A nanobody against a VapC family toxin from Oscillatoriales

The surface that the binder covers is formed mainly by the target's C-terminal stretch, a helical segment followed by an extended tail, together with residues from the N-terminal region and a separate loop. The target is a VapC family toxin of a type II toxin-antitoxin system from Oscillatoriales, and the binder is a nanobody. All structures and binding outcomes described here come from computation, and none has been measured.

Target sequence: MQALLDTNAFLFWTTNDLKLSSAARNLISNRQNEIFFSIVSAWEIVIKAQISKLSLPDSPEIYIPSRVSYYGFTPLEITMKDVLQIWHLETHHNDPFDRLLIAQAIVNNLPIITADSKFYLYDVTVIW

Starting binder sequence: QVQLVESGGGVVQPGRSLRLSCAASGSTSSIKASGWYRQAPGKQRELVASIFTADGETNYADSVKGRFTISRDNSKNTMYLQMNSLKPEDTAVYYCYAVGRDEDSPYPGVYKRYWGQGTQVTVSS

Predicted complex (target, then binder):
């Protein structure tokens, strides 16, 4: 099974946080599954660390590549098609990182691993 | 699986009201969200209204705010869309949807959208 992590799901997994659902944990831990990590989430993490809204044990330039590599996550690049897909999204919330993640999920036909109930408002499969 | 059946569509004059119903059956206890989309000829489907199961929070498209109201009757597993002050621009096929567990998935916690067949609403003088 292929799935896309949202930013918080990545952070919950890499910090072994109990807020990660058992369904999400079981999916991510199964080595038969391909788990994508979006460059959008990397960007969000960098911004939050720079403005001191996120504390990490290392700088983001060490933390992100090391965890992506260690857990075998597949980086998902941002494409023009992903960005232009945002134009077709309903206006349910204003978070630009979430909107681009949703656009990527739609374009790549990927379920998204997220605890955010607002994702149910979009035409995407949700895992939690 | 979740099955959805719409009813209540029809032809009405501008300024009148209609109430759409969406009856849910099957795995209804798994429903996390439900709502209505509409599709006019030659246009893409657009969200009209939605309601979350957990807290009852609702969302509306700007074009219908103040005129349409979404509600639920849990005893009947039925969702409603009250459409007041109807305009010709509201003419469309209205589809109900629900987000419920994907019972074909071997993984627990996978949710997908289920769709009804659609009901025609026509607003004309």
């Amino acid at each position: 099974m292929q799935a896309l992590l949202d930013t918080n799901a990545f952070l919950f997994w890499t910090t072994n946080d109990l807020k990660l659902s058992s369904a999400a944990r079981n999916l991510i831990s199964n080595r038969q599954n391909e788990i994508f990590f979006s460059i959008v989430s990397a960007w969000e993490i960098v911004i939050k660390a720079q403005i001191s809204k996120l504390s990490l044990p290392d700088s983001p330039e060490i933390y992100i590549p090391s965890r992506v590599s260690y857990y075998g996550f597949t980086p998902l690049e941002i494409t023009m098609k992903d960005v232009l897909q945002i134009w077709h999204l309903e206006t349910h919330h204003n978070d630009p990182f979430d909107r681009l993640l949703i656009a990527q999920a739609i374009v790549n036909n990927l379920p998204i691993i997220t605890a955010d109930s607002k994702f149910y408002l979009y035409d995407v499969t949700v895992i939690w | 699986q979740v099955q959805l059946v719409e009813s209540g569509g029809g032809v009405v004059q501008p300024g009148r009201s209609l109430r759409l119903s969406c009856a849910a059956s099957g795995s209804t206890s798994s429903i996390k969200a439900s709502g209505w989309y509409r599709q006019a000829p030659g246009k893409q489907r657009e969200l009209v209204a939605s309601i979350f199961t957990a807290d009852g929070e609702t969302n509306y498209a700007d074009s219908v705010k103040g005129r349409f109201t979404i509600s639920r009757d849990n005893s009947k597993n039925t969702m409603y869309l009250q459409m007041n002050s109807l305009k010709p621009e509201d003419t469309a096929v209205y589809y109900c949807y629900a987000v419920g567990r994907d019972e074909d998935s071997p993984y627990p916690g996978v949710y997908k959208r289920y769709w009804g067949q659609g009901t025609q609403v026509t607003v004309s003088s």

Residues are numbered sequentially along each chain, with no antibody numbering scheme. In the starting design, the binder's K32, A33, V99 and Y111 gather around target Y120, and its F52 rests on target S117 and L121. CDR3 runs alongside the target's tail and reaches over to target M1 and L27, while framework residues Y37 and L47 meet target E90 and H92. Each trial edits the best design so far and is compared with it.

The first trial changes G to R at position 109, in CDR3, and the variant shows greatly reduced predicted binding. Binder G109 forms a backbone-to-backbone hydrogen bond with target W128, whereas the arginine variant has no reliable pose. Glycine can fit tight spaces and adopt backbone angles that other residues resist, and either property may be needed here. The edit is dropped.

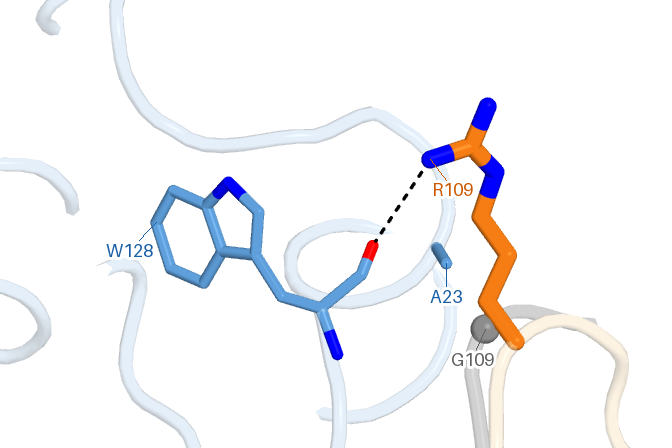
G to R at position 109 near target A23 and W128, with the old side chain gray, the new one orange and target residues blue. Dashes in these pictures mark polar contacts in a single prediction; the text follows the consensus of the predictions, so the two can differ.

After Y to R at position 111, also in CDR3, the binder is expected to lose affinity. The tyrosine lies against target Y120 and pairs its backbone with target V126. With arginine, the binder cannot be placed with confidence. A flexible, charged chain is probably a poor substitute for a ring against Y120, and tyrosine stays.

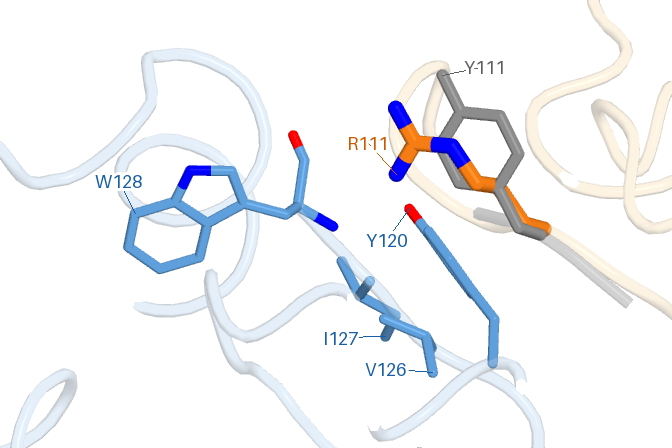
Y to R at position 111, with target Y120, V126, I127 and W128.

With Y to Q at position 107, in CDR3, the modelled interaction is favoured. Both side chains touch target M1 and L27, but the tyrosine hydrogen-bonds to target N33 and the glutamine to the backbone of target A23. The slimmer amide may let the loop sit more comfortably against this helix while keeping the nonpolar contacts. This variant becomes the best design so far.

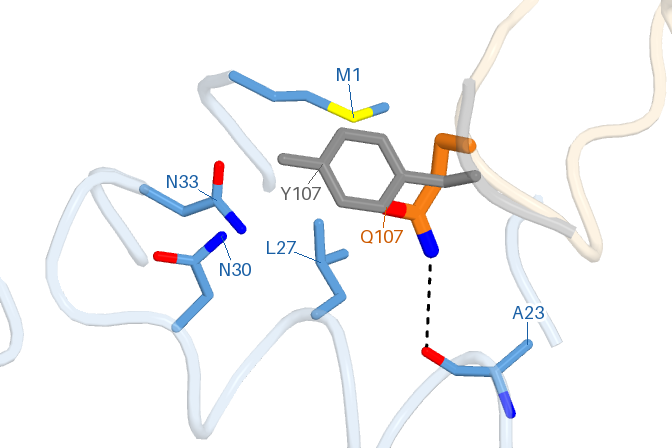
Y to Q at position 107, with target M1, A23, L27, N30 and N33.

The variant with R to D at position 113, late in CDR3, shows much weaker predicted binding. The arginine donates hydrogen bonds to the backbone of target L121 and Y122 and lies against target Y122 and D123. The aspartate variant yields no dependable pose. Aspartate cannot donate these bonds and would bring a negative charge toward D123, which plausibly explains the loss. R113 is retained.

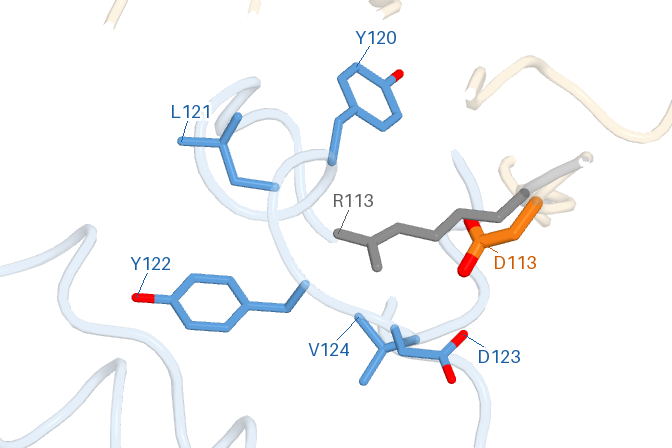
R to D at position 113, with the variant laid onto the earlier design's pose beside target Y120, L121, Y122, D123 and V124.

After two CDR3 edits, Q to M at position 107 and G to W at position 109, the binder is predicted to suffer a large loss in affinity. The glutamine's bond to target A23 and the glycine's bond to target W128 give way to an uncertain pose. Methionine lacks the amide and tryptophan adds considerable bulk, but this trial cannot separate their effects. Neither is kept.

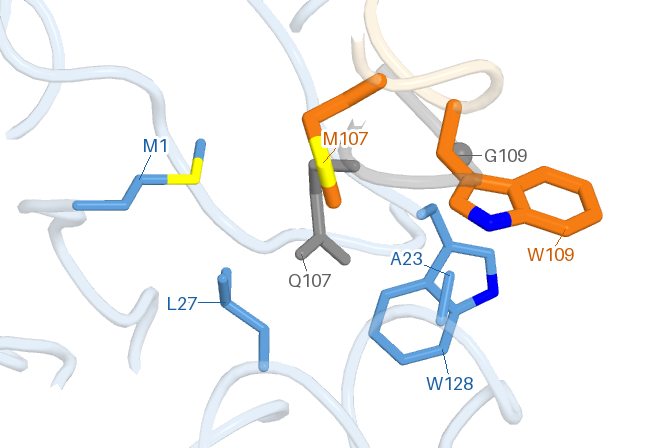
Q to M at position 107 and G to W at position 109, with target M1, A23, L27 and W128.

With G to A at position 100 and D to E at position 104, both in CDR3, the computed interaction is favoured. Neither position touches the target consistently, before or after, so the contacts do not explain the gain. An effect on the loop's shape is possible, though it cannot be credited to either edit alone. Both are carried forward.

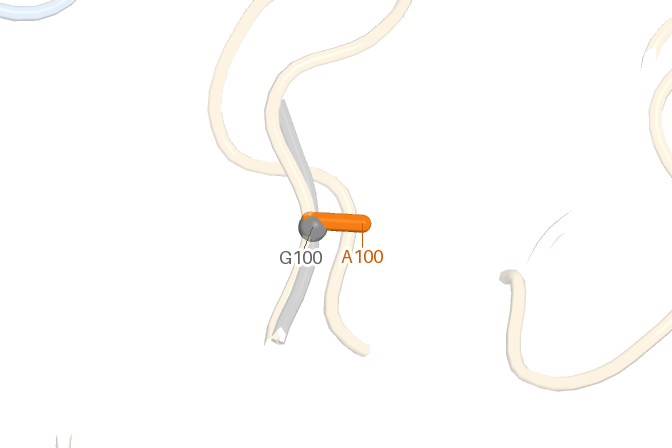
G to A at position 100, with no target residue close enough to be drawn.

The variant combining K to R at position 32, in CDR1, with F to Y at position 52, in CDR2, shows reduced predicted binding. Position 32 still meets target Y120, and position 52 still meets target S117 and L121. Elsewhere, binder Y37 and R113 gain hydrogen bonds to the target's backbone, while Q107 loses its bond to target A23 and R113 leaves target D123. The slightly larger side chains may shift the binder, but their individual roles are unresolved. Both edits are discarded.

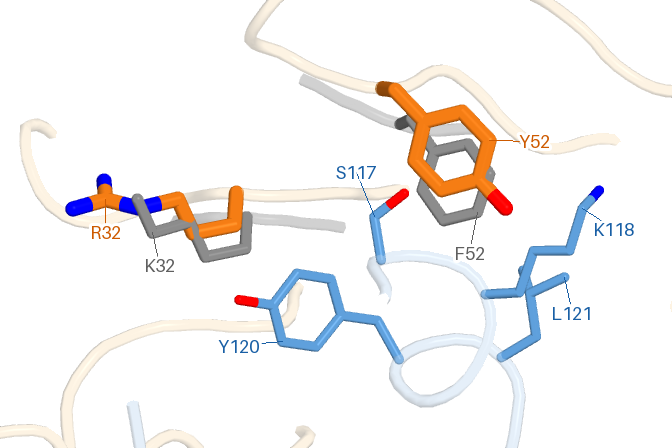
K to R at position 32 and F to Y at position 52, with target S117, K118, Y120 and L121.

After N to D at position 59, in CDR2, the binder is expected to have lower affinity. Either residue only grazes target L121. Binder Y37 gains a hydrogen bond to the backbone of L121, and binder Q107 loses its bond to target A23. A negative charge may be unwelcome beside a leucine, although the local contacts offer little evidence. Asparagine stays.

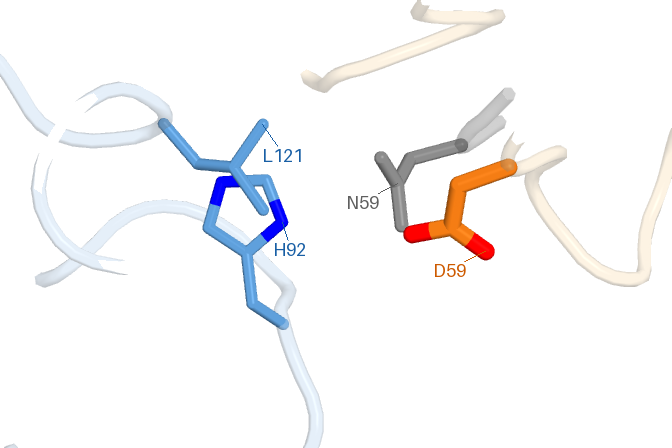
N to D at position 59, with target H92 and L121.

With G to W at position 109 alone, the modelled interaction is strongly disfavoured. The glycine's backbone pairing with target W128 is again replaced by an unreliable pose. Tryptophan is thus sufficient for a large loss without the methionine at position 107. Since charged and aromatic replacements fare alike, the likely requirement is glycine's small size or backbone freedom. G109 remains.

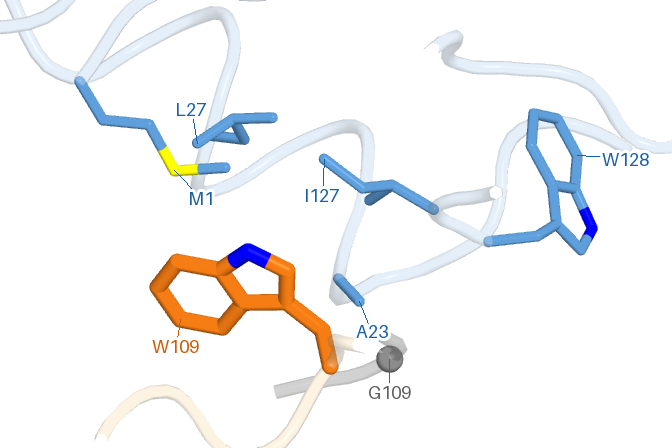
G to W at position 109, with target M1, A23, L27, I127 and W128.

The variant with K to H at position 32 shows greatly reduced predicted binding. The histidine keeps the lysine's contact with target Y120 and even adds a hydrogen bond to it, so the contacts do not account for the loss. Lysine's flexibility or charge may matter, and an extra hydrogen bond is evidently no guarantee of a better design. The edit is rejected.

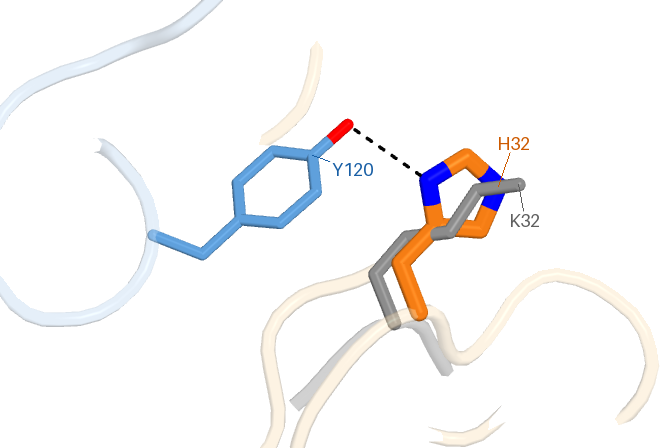
K to H at position 32, with target Y120.

After F to N at position 52 and V to Y at position 110, the binder is predicted to lose much of its affinity. Binder F52 had covered target S117 and L121, and V110, in CDR3, had rested on target I127. The variant has no trustworthy pose. Removing a nonpolar ring could be responsible, as could crowding the target's tail with a new one. Both edits are dropped.

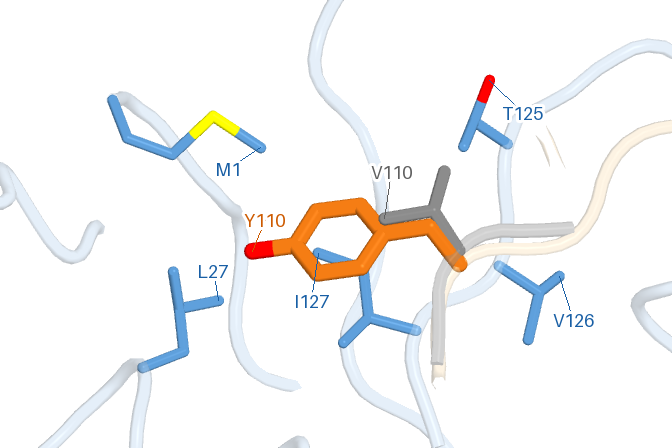
V to Y at position 110, with target M1, L27, T125, V126 and I127.

With V to P at position 99, near the start of CDR3, the computed interaction is disfavoured. Proline still touches target Y120, and new contacts form with target L121 and T91. Further along the loop, however, binder Q107 loses target A23 and L27, and V110 loses target I127. Proline's constrained backbone may redirect CDR3 away from these partners. Valine is kept.

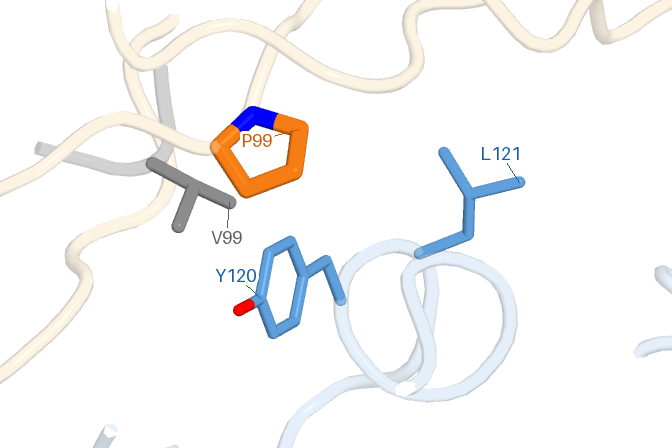
V to P at position 99, with target Y120 and L121.

The variant with R to V at position 113 shows weaker predicted binding. Valine touches target D123 but makes neither of the arginine's bonds to the backbone of target L121 and Y122. Binder Y37 also loses its bond to target E90, and binder E46 comes close to that like-charged residue. The loss is smaller than with aspartate, suggesting that giving up the long donor is costly and that a negative charge adds to the cost. R113 stays.

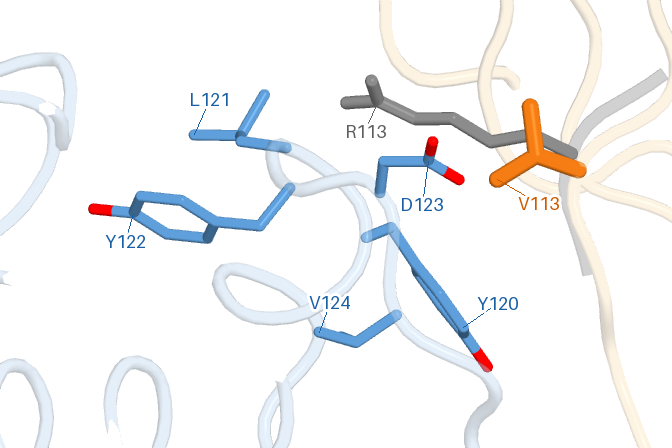
R to V at position 113, with target Y120, L121, Y122, D123 and V124.

After A to L at position 33, in CDR1, the binder is expected to show a large gain in affinity. Alanine touches only target Y120, whereas leucine reaches both Y120 and L121. The larger nonpolar side chain probably fills space against this hydrophobic pair and shields more of it from water. Binder N59 also gains a hydrogen bond to target H92, as binder L47 loses contact with that residue. This variant becomes the best design so far.

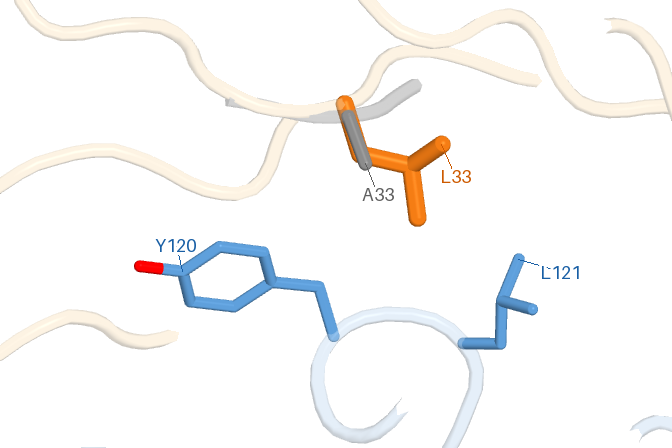
A to L at position 33, with target Y120 and L121.

With F to S at position 52 and N to I at position 59, the modelled interaction is strongly disfavoured. Serine does not maintain the phenylalanine's contacts with target S117 and L121. Isoleucine reaches L121 but gives up the asparagine's bond to target H92, and binder L47 gains a backbone hydrogen bond to target E90. The new contacts apparently cannot compensate, although either edit could be the main cause. Neither is carried forward.

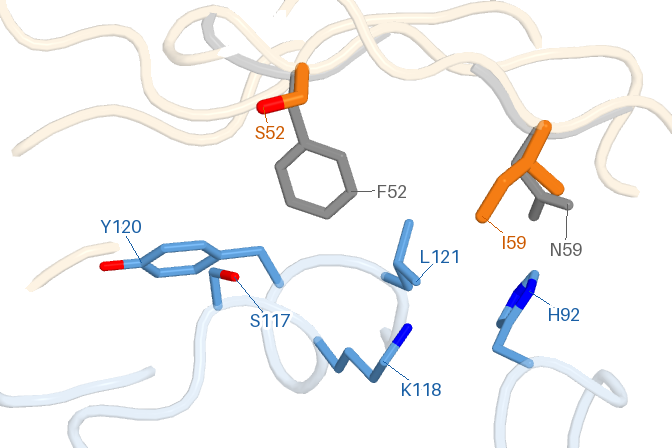
F to S at position 52 and N to I at position 59, with target H92, S117, K118, Y120 and L121.

The variant with Q to Y at position 107 shows reduced predicted binding. Tyrosine keeps the contacts with target M1 and L27 and trades the bond to the backbone of target A23 for one to target N33. The neighbouring binder P108 also loses contact with A23. This agrees with the third trial and supports the inference that glutamine lets the loop lie closer to A23. Q107 is retained.

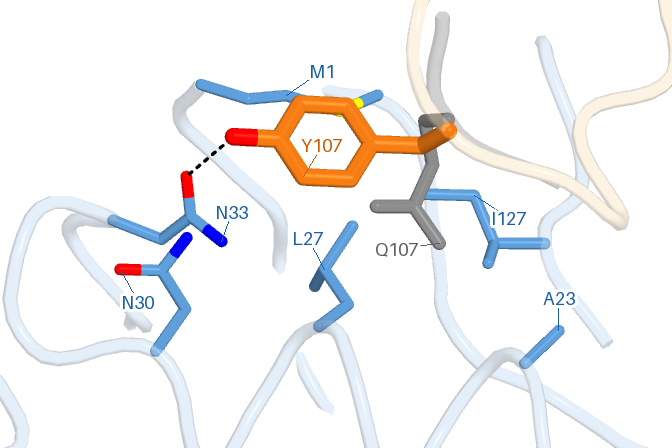
Q to Y at position 107, with target M1, A23, L27, N30, N33 and I127.

After S to Y at position 50, in CDR2, predicted affinity is about level with that of the best design so far. Serine only brushes target L121, while tyrosine makes fuller contact with it, but binder N59 loses its bond to target H92. The two changes may offset each other, and the edit is not adopted.

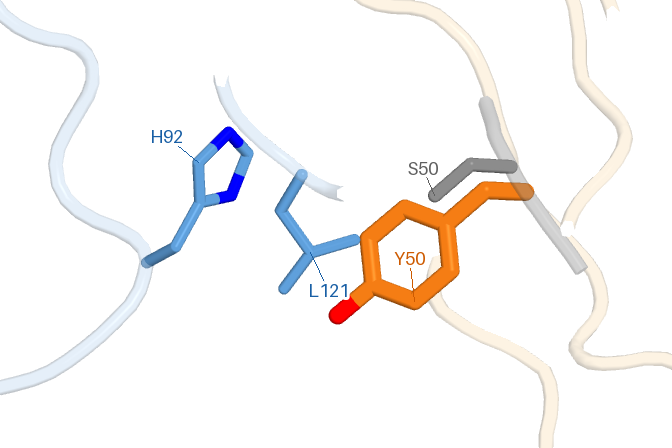
S to Y at position 50, with target H92 and L121.

The best design overall carries A to L at position 33, G to A at position 100, D to E at position 104 and Y to Q at position 107. Its predicted binding is far better than that of the starting design, and its interface is modelled with confidence.

Final binder sequence: QVQLVESGGGVVQPGRSLRLSCAASGSTSSIKLSGWYRQAPGKQRELVASIFTADGETNYADSVKGRFTISRDNSKNTMYLQMNSLKPEDTAVYYCYAVARDEESPQPGVYKRYWGQGTQVTVSS

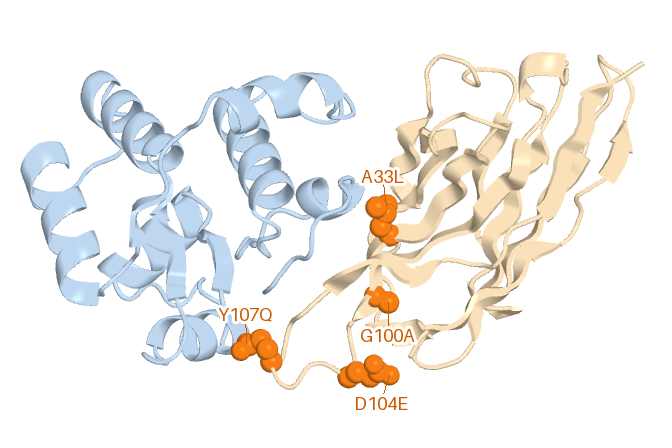
The whole final complex, with the target pale blue, the binder pale orange and the side chains that differ from the start as orange spheres.

The predictions favour a binder that covers target Y120 and L121 closely, with leucine at position 33 supported by K32, V99, Y111 and F52, although F52 was only ever changed alongside another edit. Along the target's tail, they favour glycine at position 109, where the backbone pairs with target W128, and a long, positive hydrogen-bond donor, arginine, at position 113. At the edges, glutamine is preferred to tyrosine at position 107 beside target A23, and binder Y37 and N59 supply polar bonds to target E90 and H92. Alanine at position 100 and glutamate at position 104 are favoured as a pair, without steady target contact. The predictions argue against bulk at position 109, aspartate at 59 or 113, valine at 113, arginine at 111, proline at 99 and histidine at 32.